# Fitting a minibinder to a single-stranded DNA-binding protein

How can helices grip a surface of strands and loops where aromatic rings lie among polar and charged groups? A binder must shield greasy patches from water while leaving polar atoms with hydrogen-bond partners. Here an 87-residue minibinder faces that problem on the single-stranded DNA-binding protein of Cellulosilyticum.

Target sequence: MNQVNLMGNVTRDLELKESATHHKYVQFVLAVNPIGSKDRSADFINMVAFGTQAERLSSYVQKGTKLAVSGHLASESYVNKDGAQRTSTNVVIETFELVGKNKSKVKEEAVEA

Starting binder: MSEEKRRLLKETQLKLADKMIRVLKEEAKDASKTIKELEELKKEIKKDPEATALRAIDIFFKVMEKYPHTGVASGFGMFQLIEEILQ

Computed backbone of the complex, before any changes:
């Protein structure tokens, strides 16, 4: 089982990126406070989203936006172009919700699809 | 491109393809067509990793989009390395 549920604030404005073959993705950092933390100590969690989710995130999300995220951990080790060992861990976003904002009803978007 | 970068490009593409094949076999339902496409891609990478790289990027990204609830995206760092090598 590999499932993560997080709630936190986006640390800076998102940049919608393109692969060399024009596929859309975003990478960003979510600041997640431990439950009961009052000293503003946050965990900074690397996030990634692909395709339609990346486009939706870039449209609705800005610095400071509070998100509820469901996804999974993706961790890997590899050797980079300089010969150094790299380890990275990201949450791959499967679903997200804006916290404390109004939501557009999905039915209107589905009718246009 | 240097011979060292070309070797790293080939190795990284093959490792990513192998990882995706393994994950799809273990975690995805009805992925046989995608697994076959990745196996064929590996043959092309072995023959000419530089000429294959853009097609490989396209395929790898589509796999990550198609199977978002599997672990295939744990290879995203290797995917980014492939793009960095090509720049």
């Amino acid at each position: 089982m590999n499932q993560v549920n997080l709630m936190g604030n986006v640390t800076r404005d998102l940049e919608l990126k393109e692969s060399a073959t024009h596929h859309k993705y975003v990478q960003f950092v979510l600041a997640v406070n431990p439950i009961g933390s009052k000293d503003r100590s946050a965990d900074f969690i690397n996030m990634v989203a692909f395709g339609t989710q990346a486009e939706r995130l870039s449209s609705y999300v800005q610095k400071g936006t509070k998100l509820a995220v469901s996804g999974h951990l993706a961790s890997e080790s590899y050797v980079n172009k300089d010969g150094a060992q790299r380890t990275s861990t990201n949450v791959v976003i499967e679903t997200f919700e804006l916290v404390g904002k109004n939501k557009s009803k999905v039915k209107e978007e589905a009718v246009e699809a | 491109m240097s011979e060292e970068k070309r070797r790293l490009l080939k190795e990284t593409q093959l490792k990513l393809a192998d990882k995706m094949i393994r994950v799809l076999k273990e975690e995805a339902k009805d992925a046989s067509k995608t697994i076959k496409e990745l196996e064929e891609l590996k043959k092309e990478i072995k023959k000419d990793p530089e000429a294959t790289a853009l097609r490989a990027i396209d395929i790898f990204f589509k796999v990550m989009e198609k199977y978002p609830h599997t672990g295939v995206a744990s290879g995203f760092g290797m995917f980014q390395l492939i793009e960095e090598i090509l720049q």

All structures and outcomes are computed rather than measured, with each effect judged by comparing modelled interfaces. Every step is made on, and compared with, the best design so far, and changes carry forward only where stated.

## Step 1. What does F61Y + E65K do?

Prediction: The pair is disfavored by the calculation. Binder Phe61, in helix 3, lies against target His23, Tyr25 and Phe50, while binder Glu65 skims the same patch. The variant adds a hydroxyl and reverses a charge, but it cannot be placed reliably, and neither change can be singled out.

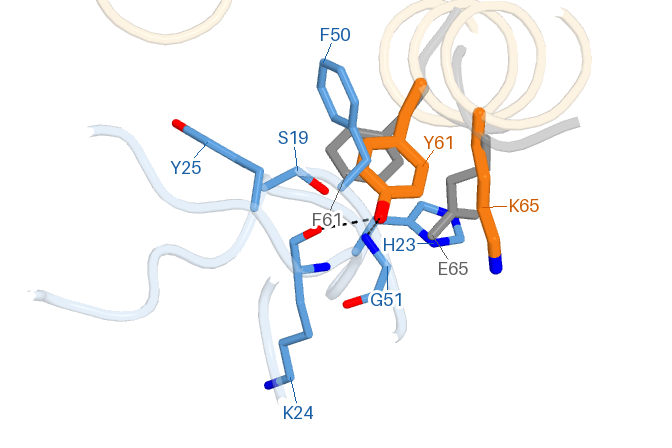
F61Y + E65K near target His23, Tyr25 and Phe50, with old side chains gray, new ones orange and target residues blue. In every panel, a dashed line is a polar contact in that particular model; the text counts only contacts that most of the models share.

## Step 2. How does L54N fare?

Prediction: It underperforms in silico. Binder Leu54, in helix 3, rests on target Thr21. A polar amide may be a poor substitute for that nonpolar contact, although the new binding geometry is uncertain.

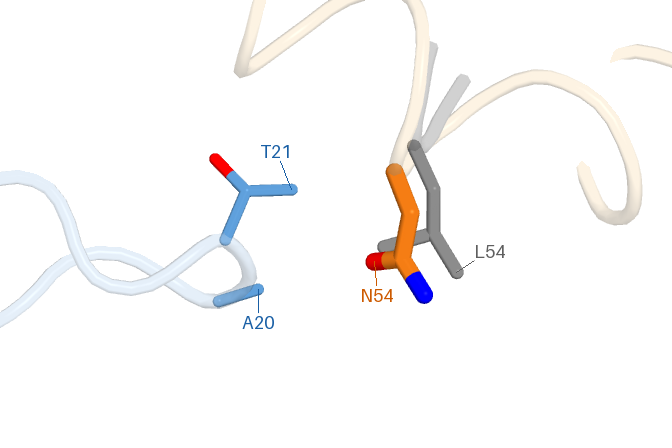
L54N beside target Ala20 and Thr21.

## Step 3. What follows from F61Y + E84Q?

Prediction: Predicted affinity is lower, and no dependable arrangement emerges. Binder Glu84, in helix 4, only grazes target Lys81 before losing its charge. Suspicion falls on the tyrosine shared with step 1, though it again has a companion change.

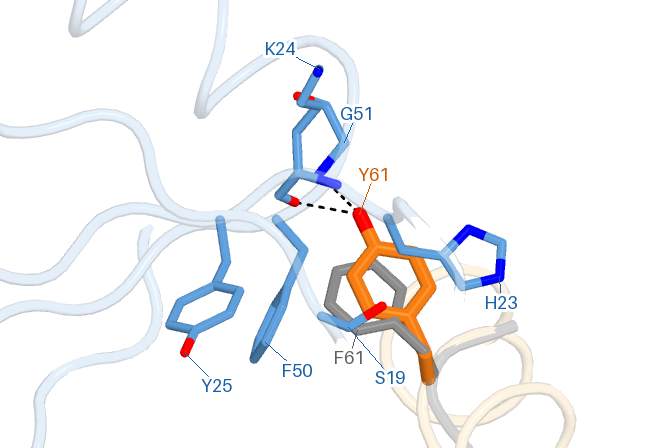
F61Y among target His23, Tyr25 and Phe50.

## Step 4. What does E65Q do alone?

Prediction: The calculation is essentially indifferent. Binder Gln65 brushes target His23, Phe50 and Gly51 just as glutamate does, suggesting that the negative charge matters little in this design.

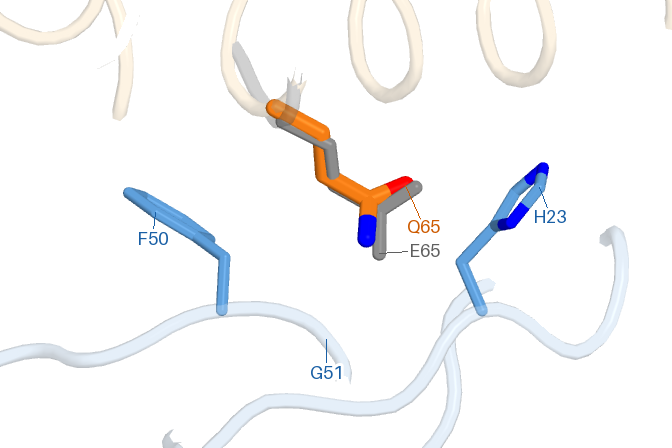
E65Q near target His23, Phe50 and Gly51.

## Step 5. How does K19L + F61Y compare?

Prediction: It is strongly disfavored by the calculation. Binder Lys19, in helix 1, has only glancing contact with target Ser75 and Glu76, and the variant has no trustworthy placement. The recurring tyrosine may bring a hydroxyl that the aromatic patch cannot accommodate, while losing the lysine may add its own cost.

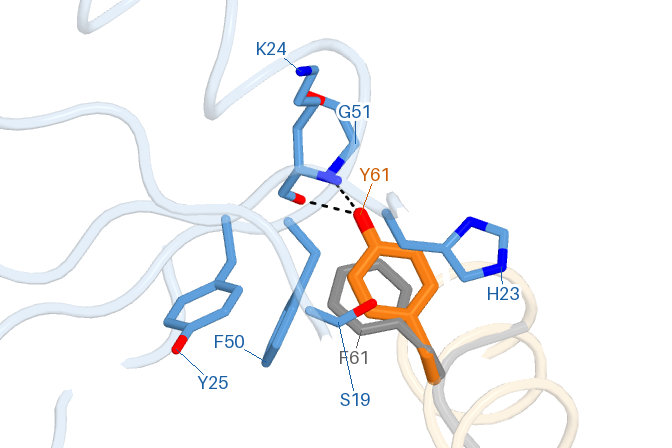
F61Y facing target His23, Tyr25 and Phe50.

## Step 6. What happens with G75D + E83G?

Prediction: Predicted affinity is far lower. In helix 4, binder Glu83 touches target Ser19 and hydrogen-bonds to the backbone of target Ala20, using a side chain that glycine lacks. Binder Gly75 just reaches target Glu76, so aspartate there could bring crowding or repulsion. Either explanation is tentative, since the variant's position is unresolved.

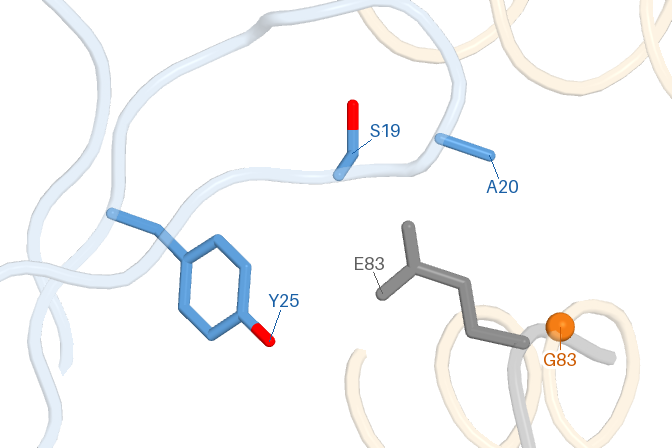
E83G beside target Ser19, Ala20 and Tyr25.

## Step 7. What is the effect of L81V?

Prediction: It outperforms in silico and is carried forward. Binder Leu81, in helix 4, meets target Tyr78, Asn80 and Lys81, and valine keeps the tyrosine and asparagine contacts. Binder Leu8 now reaches target Val79, and binder Phe76 gains a backbone hydrogen bond to target Glu76. The shorter side chain may let neighboring surfaces settle closer.

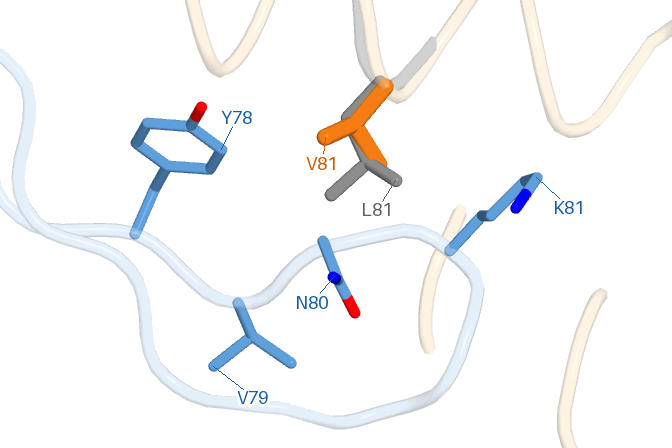
L81V against target Tyr78, Asn80 and Lys81.

## Step 8. Where does I85L lead?

Prediction: Predicted affinity is about the same. In helix 4, binder Leu85 leans on target Lys81, which isoleucine hardly reaches, and binder Phe61 gains contact with target Ser19. Added contact need not improve a design.

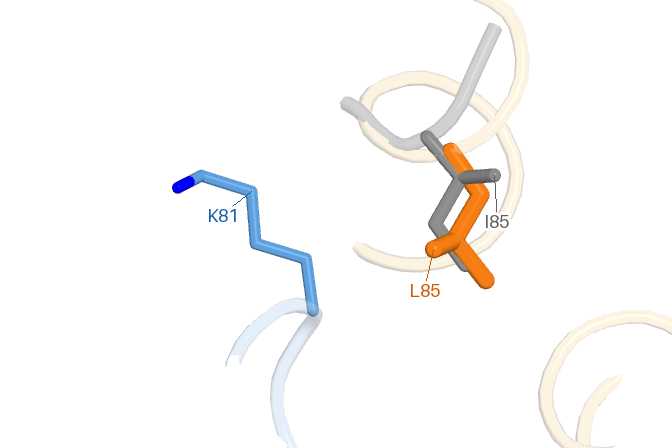
I85L next to target Lys81.

## Step 9. How does A73P fare?

Prediction: The calculation disfavors it. Binder Pro73 contacts target Phe50 and Val92 as alanine does, so the contacts do not explain the result. Proline restricts the backbone and lacks an amide hydrogen, which may strain this part of helix 4.

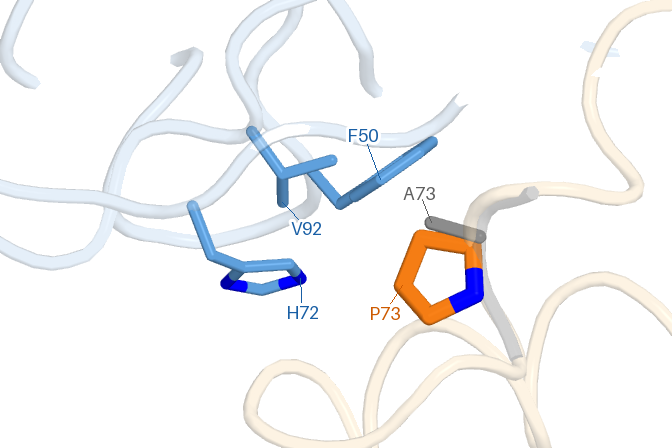
A73P near target Phe50, His72 and Val92.

## Step 10. What does V81I + E83D do?

Prediction: The pair underperforms by a wide margin in silico. Binder Ile81 retains target Tyr78 but loses Asn80, while binder Asp83 keeps glutamate's contacts with target Ser19 and Ala20. Binder Thr70 loses its backbone hydrogen bond to target His72, and binder Glu84 leaves target Lys81. A bulkier branch and a shorter acid may together shift helix 4.

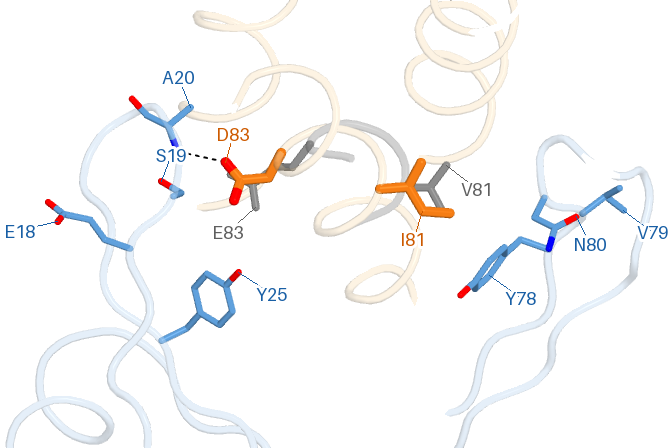
V81I + E83D with target Ser19, Ala20, Tyr78 and Asn80.

## Step 11. What comes of F61E?

Prediction: Predicted affinity falls sharply, and the binder cannot be positioned with confidence. The binder ring that meets target His23, Tyr25 and Phe50 gives way to a carboxylate, which is costly to bury. This isolated change suggests that the patch needs a large nonpolar partner.

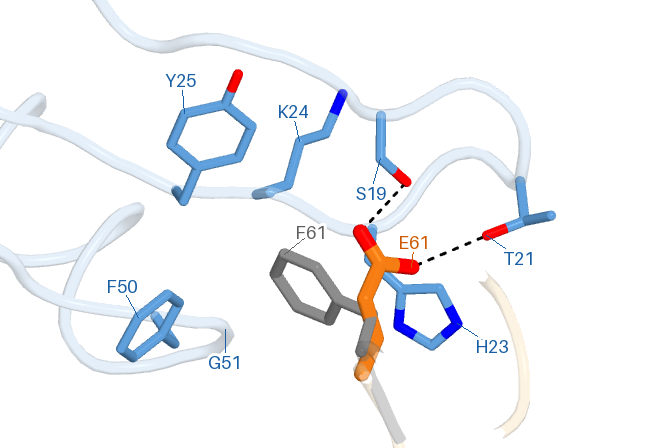
F61E among target His23, Tyr25 and Phe50.

## Step 12. How does P68S + V81L compare?

Prediction: It is disfavored by the calculation. In the binder's loop, Ser68 makes a backbone hydrogen bond to target His72, which proline only skims. Binder Leu81 still meets target Tyr78 and Asn80, but the contacts gained in step 7 vanish, as does that between binder Ser74 and target Ala74. This fits a preference for valine, though serine may also contribute.

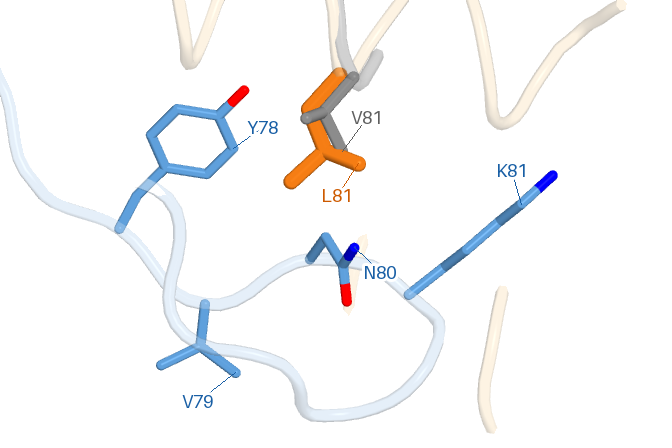
V81L beside target Tyr78, Val79 and Asn80.

## Step 13. What happens with V23A + F79L?

Prediction: Predicted affinity is higher, and both changes are kept. Binder position 23, in helix 1, has no lasting target contact before or after. In helix 4, binder Leu79 gives up phenylalanine's contact with target Ser19. Binder Phe61 now touches that serine, and binder Glu65 hydrogen-bonds to target His23. Smaller side chains may let the helices adjust, but the credit cannot be divided.

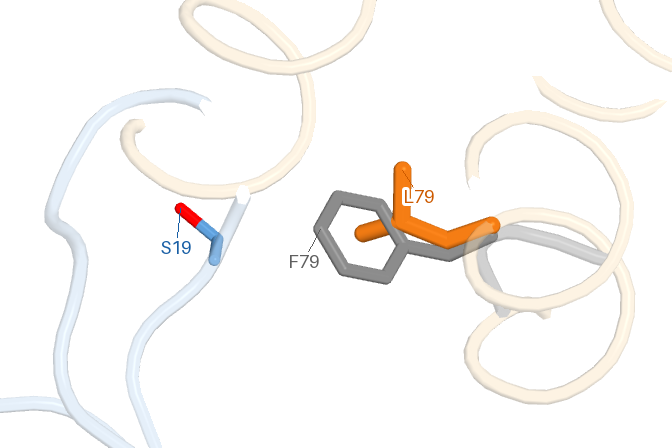
F79L near target Ser19.

## Step 14. What is the effect of E83L?

Prediction: It underperforms in silico. Binder Leu83 touches target Ser19 and Tyr25 but cannot make glutamate's hydrogen bond to the target Ala20 backbone. Helix 3 gains contacts with target Thr21 and Phe50, while target His23 loses its contact with binder Lys62 and its hydrogen bond to binder Glu65. The extra nonpolar contact apparently fails to repay these losses.

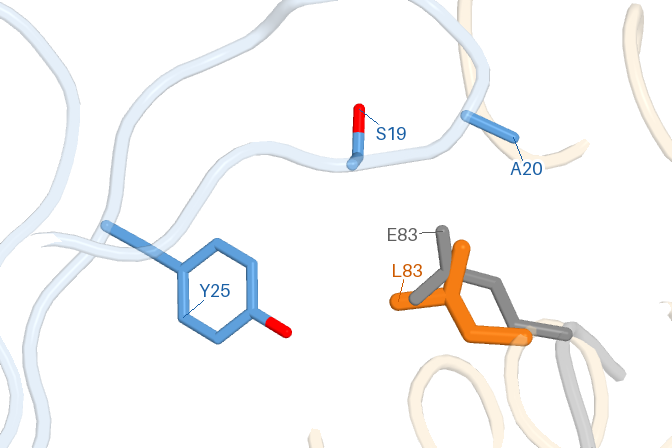
E83L facing target Ser19, Ala20 and Tyr25.

## Step 15. Where does P49V + P68V lead?

Prediction: The pair is favored by the calculation and joins the best design so far. Binder position 49, in helix 3, has no persistent target contact with either residue. In the loop, binder Val68 keeps proline's faint contacts with target His72, Val92 and Glu94 and also brushes target Phe50 and Ile93. Such light contacts explain little, and removing either proline may instead relax the backbone.

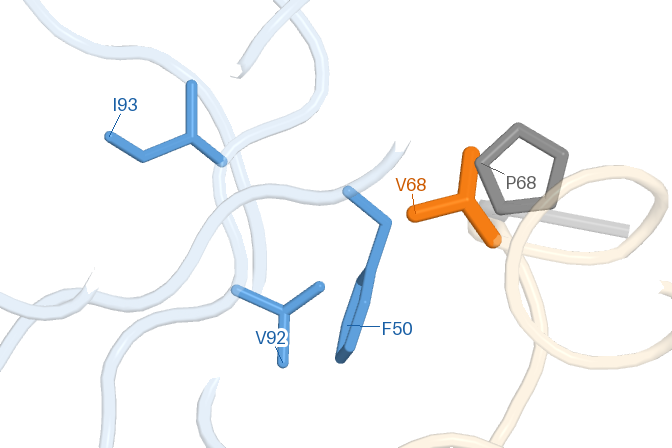
P68V near target Phe50, Val92 and Ile93.

## Step 16. How does I85V fare?

Prediction: It performs about equally in silico. Binder Val85 engages target Lys81 more fully than isoleucine does, yet, as with leucine, no clear benefit follows.

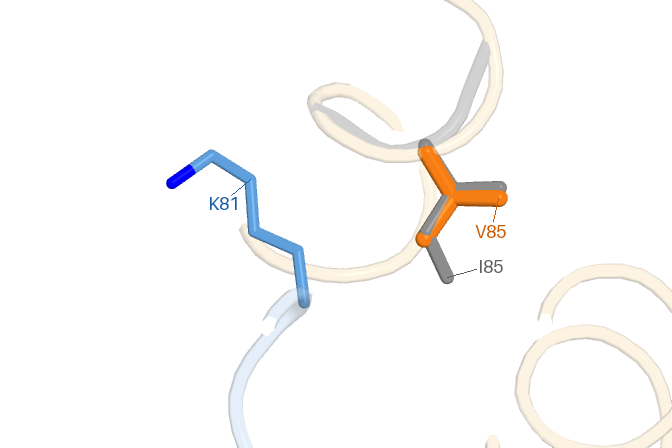
I85V beside target Lys81.

## Step 17. What follows from F76Y + E84M?

Prediction: Predicted affinity is lower. In helix 4, binder Tyr76 keeps phenylalanine's contacts with target Tyr25, Gln27, Val48 and Phe50, adding a hydrogen bond to that glutamine and a backbone one to target Glu76. Binder Met84 still touches target Lys81, but without a complementary charge. Burying a hydroxyl or losing that attraction may outweigh the new bonds.

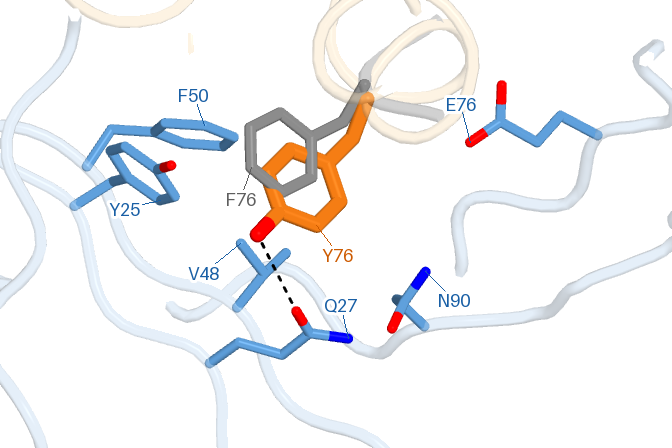
F76Y among target Tyr25, Gln27, Val48 and Phe50.

## Step 18. What does Q80I + V81N do?

Prediction: The calculation disfavors the pair. In helix 4, binder Ile80 trades glutamine's hydrogen bond to target Gln27 for contact with target Tyr25. Binder Asn81 retains target Tyr78 and Asn80 and bonds to the backbone of target Val79 and Lys81. Despite further gains along that helix, binder Phe61, Glu65 and Thr70 lose interactions with target Phe50, His23 and His72, respectively, suggesting that one region tightens at another's expense.

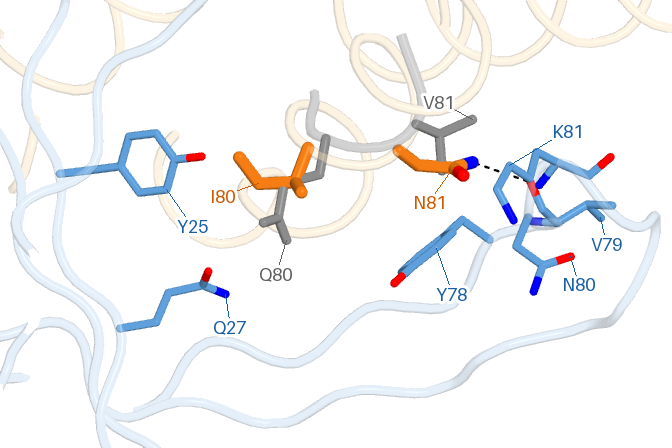
Q80I + V81N with target Tyr25, Gln27, Tyr78 and Asn80.

## The overall best design

The design from step 15 carries V23A + P49V + P68V + F79L + L81V. It far outperforms the start in silico, and its interface is modelled with confidence.

Final binder: MSEEKRRLLKETQLKLADKMIRALKEEAKDASKTIKELEELKKEIKKDVEATALRAIDIFFKVMEKYVHTGVASGFGMLQVIEEILQ

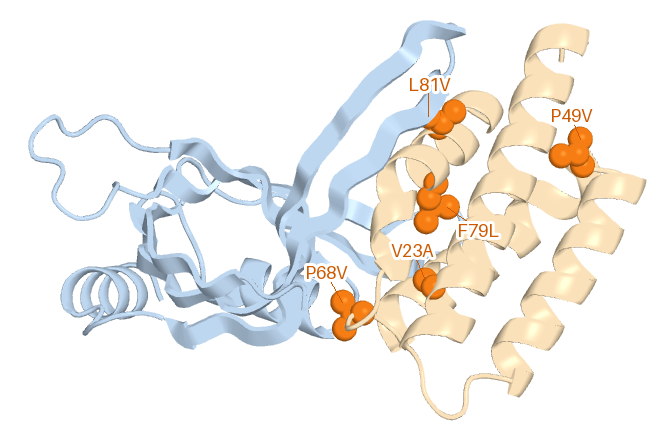
The whole final complex, with the target pale blue, the binder pale orange and side chains that differ from the start as orange spheres.

## What this target wants from a binder

The predictions favor a nonpolar center. Binder Phe61 and Phe76 cover target Tyr25 and Phe50, supported by binder Met64 and a small Ala73. Against target Tyr78 and Asn80, they favor compact valine over leucine at binder position 81.

Around that center, the favored design keeps polar partners: binder Glu83 for the target Ala20 backbone, binder Gln80 for target Gln27, and binder Asp58 and Glu65 for target His23. Binder Thr70 and Gly77 add backbone hydrogen bonds. Smaller residues at binder positions 23 and 79, and valines at 49 and 68, are supported only as pairs, while position 85 accepts isoleucine, leucine or valine.

In the binder, the predictions argue against glutamate at 61, asparagine at 54, proline at 73 and leucine at 83. Tyrosine at 61 or 76 also looks unpromising, although it appears only alongside other changes, so plain phenylalanine remains the favored partner for the target's aromatic patch.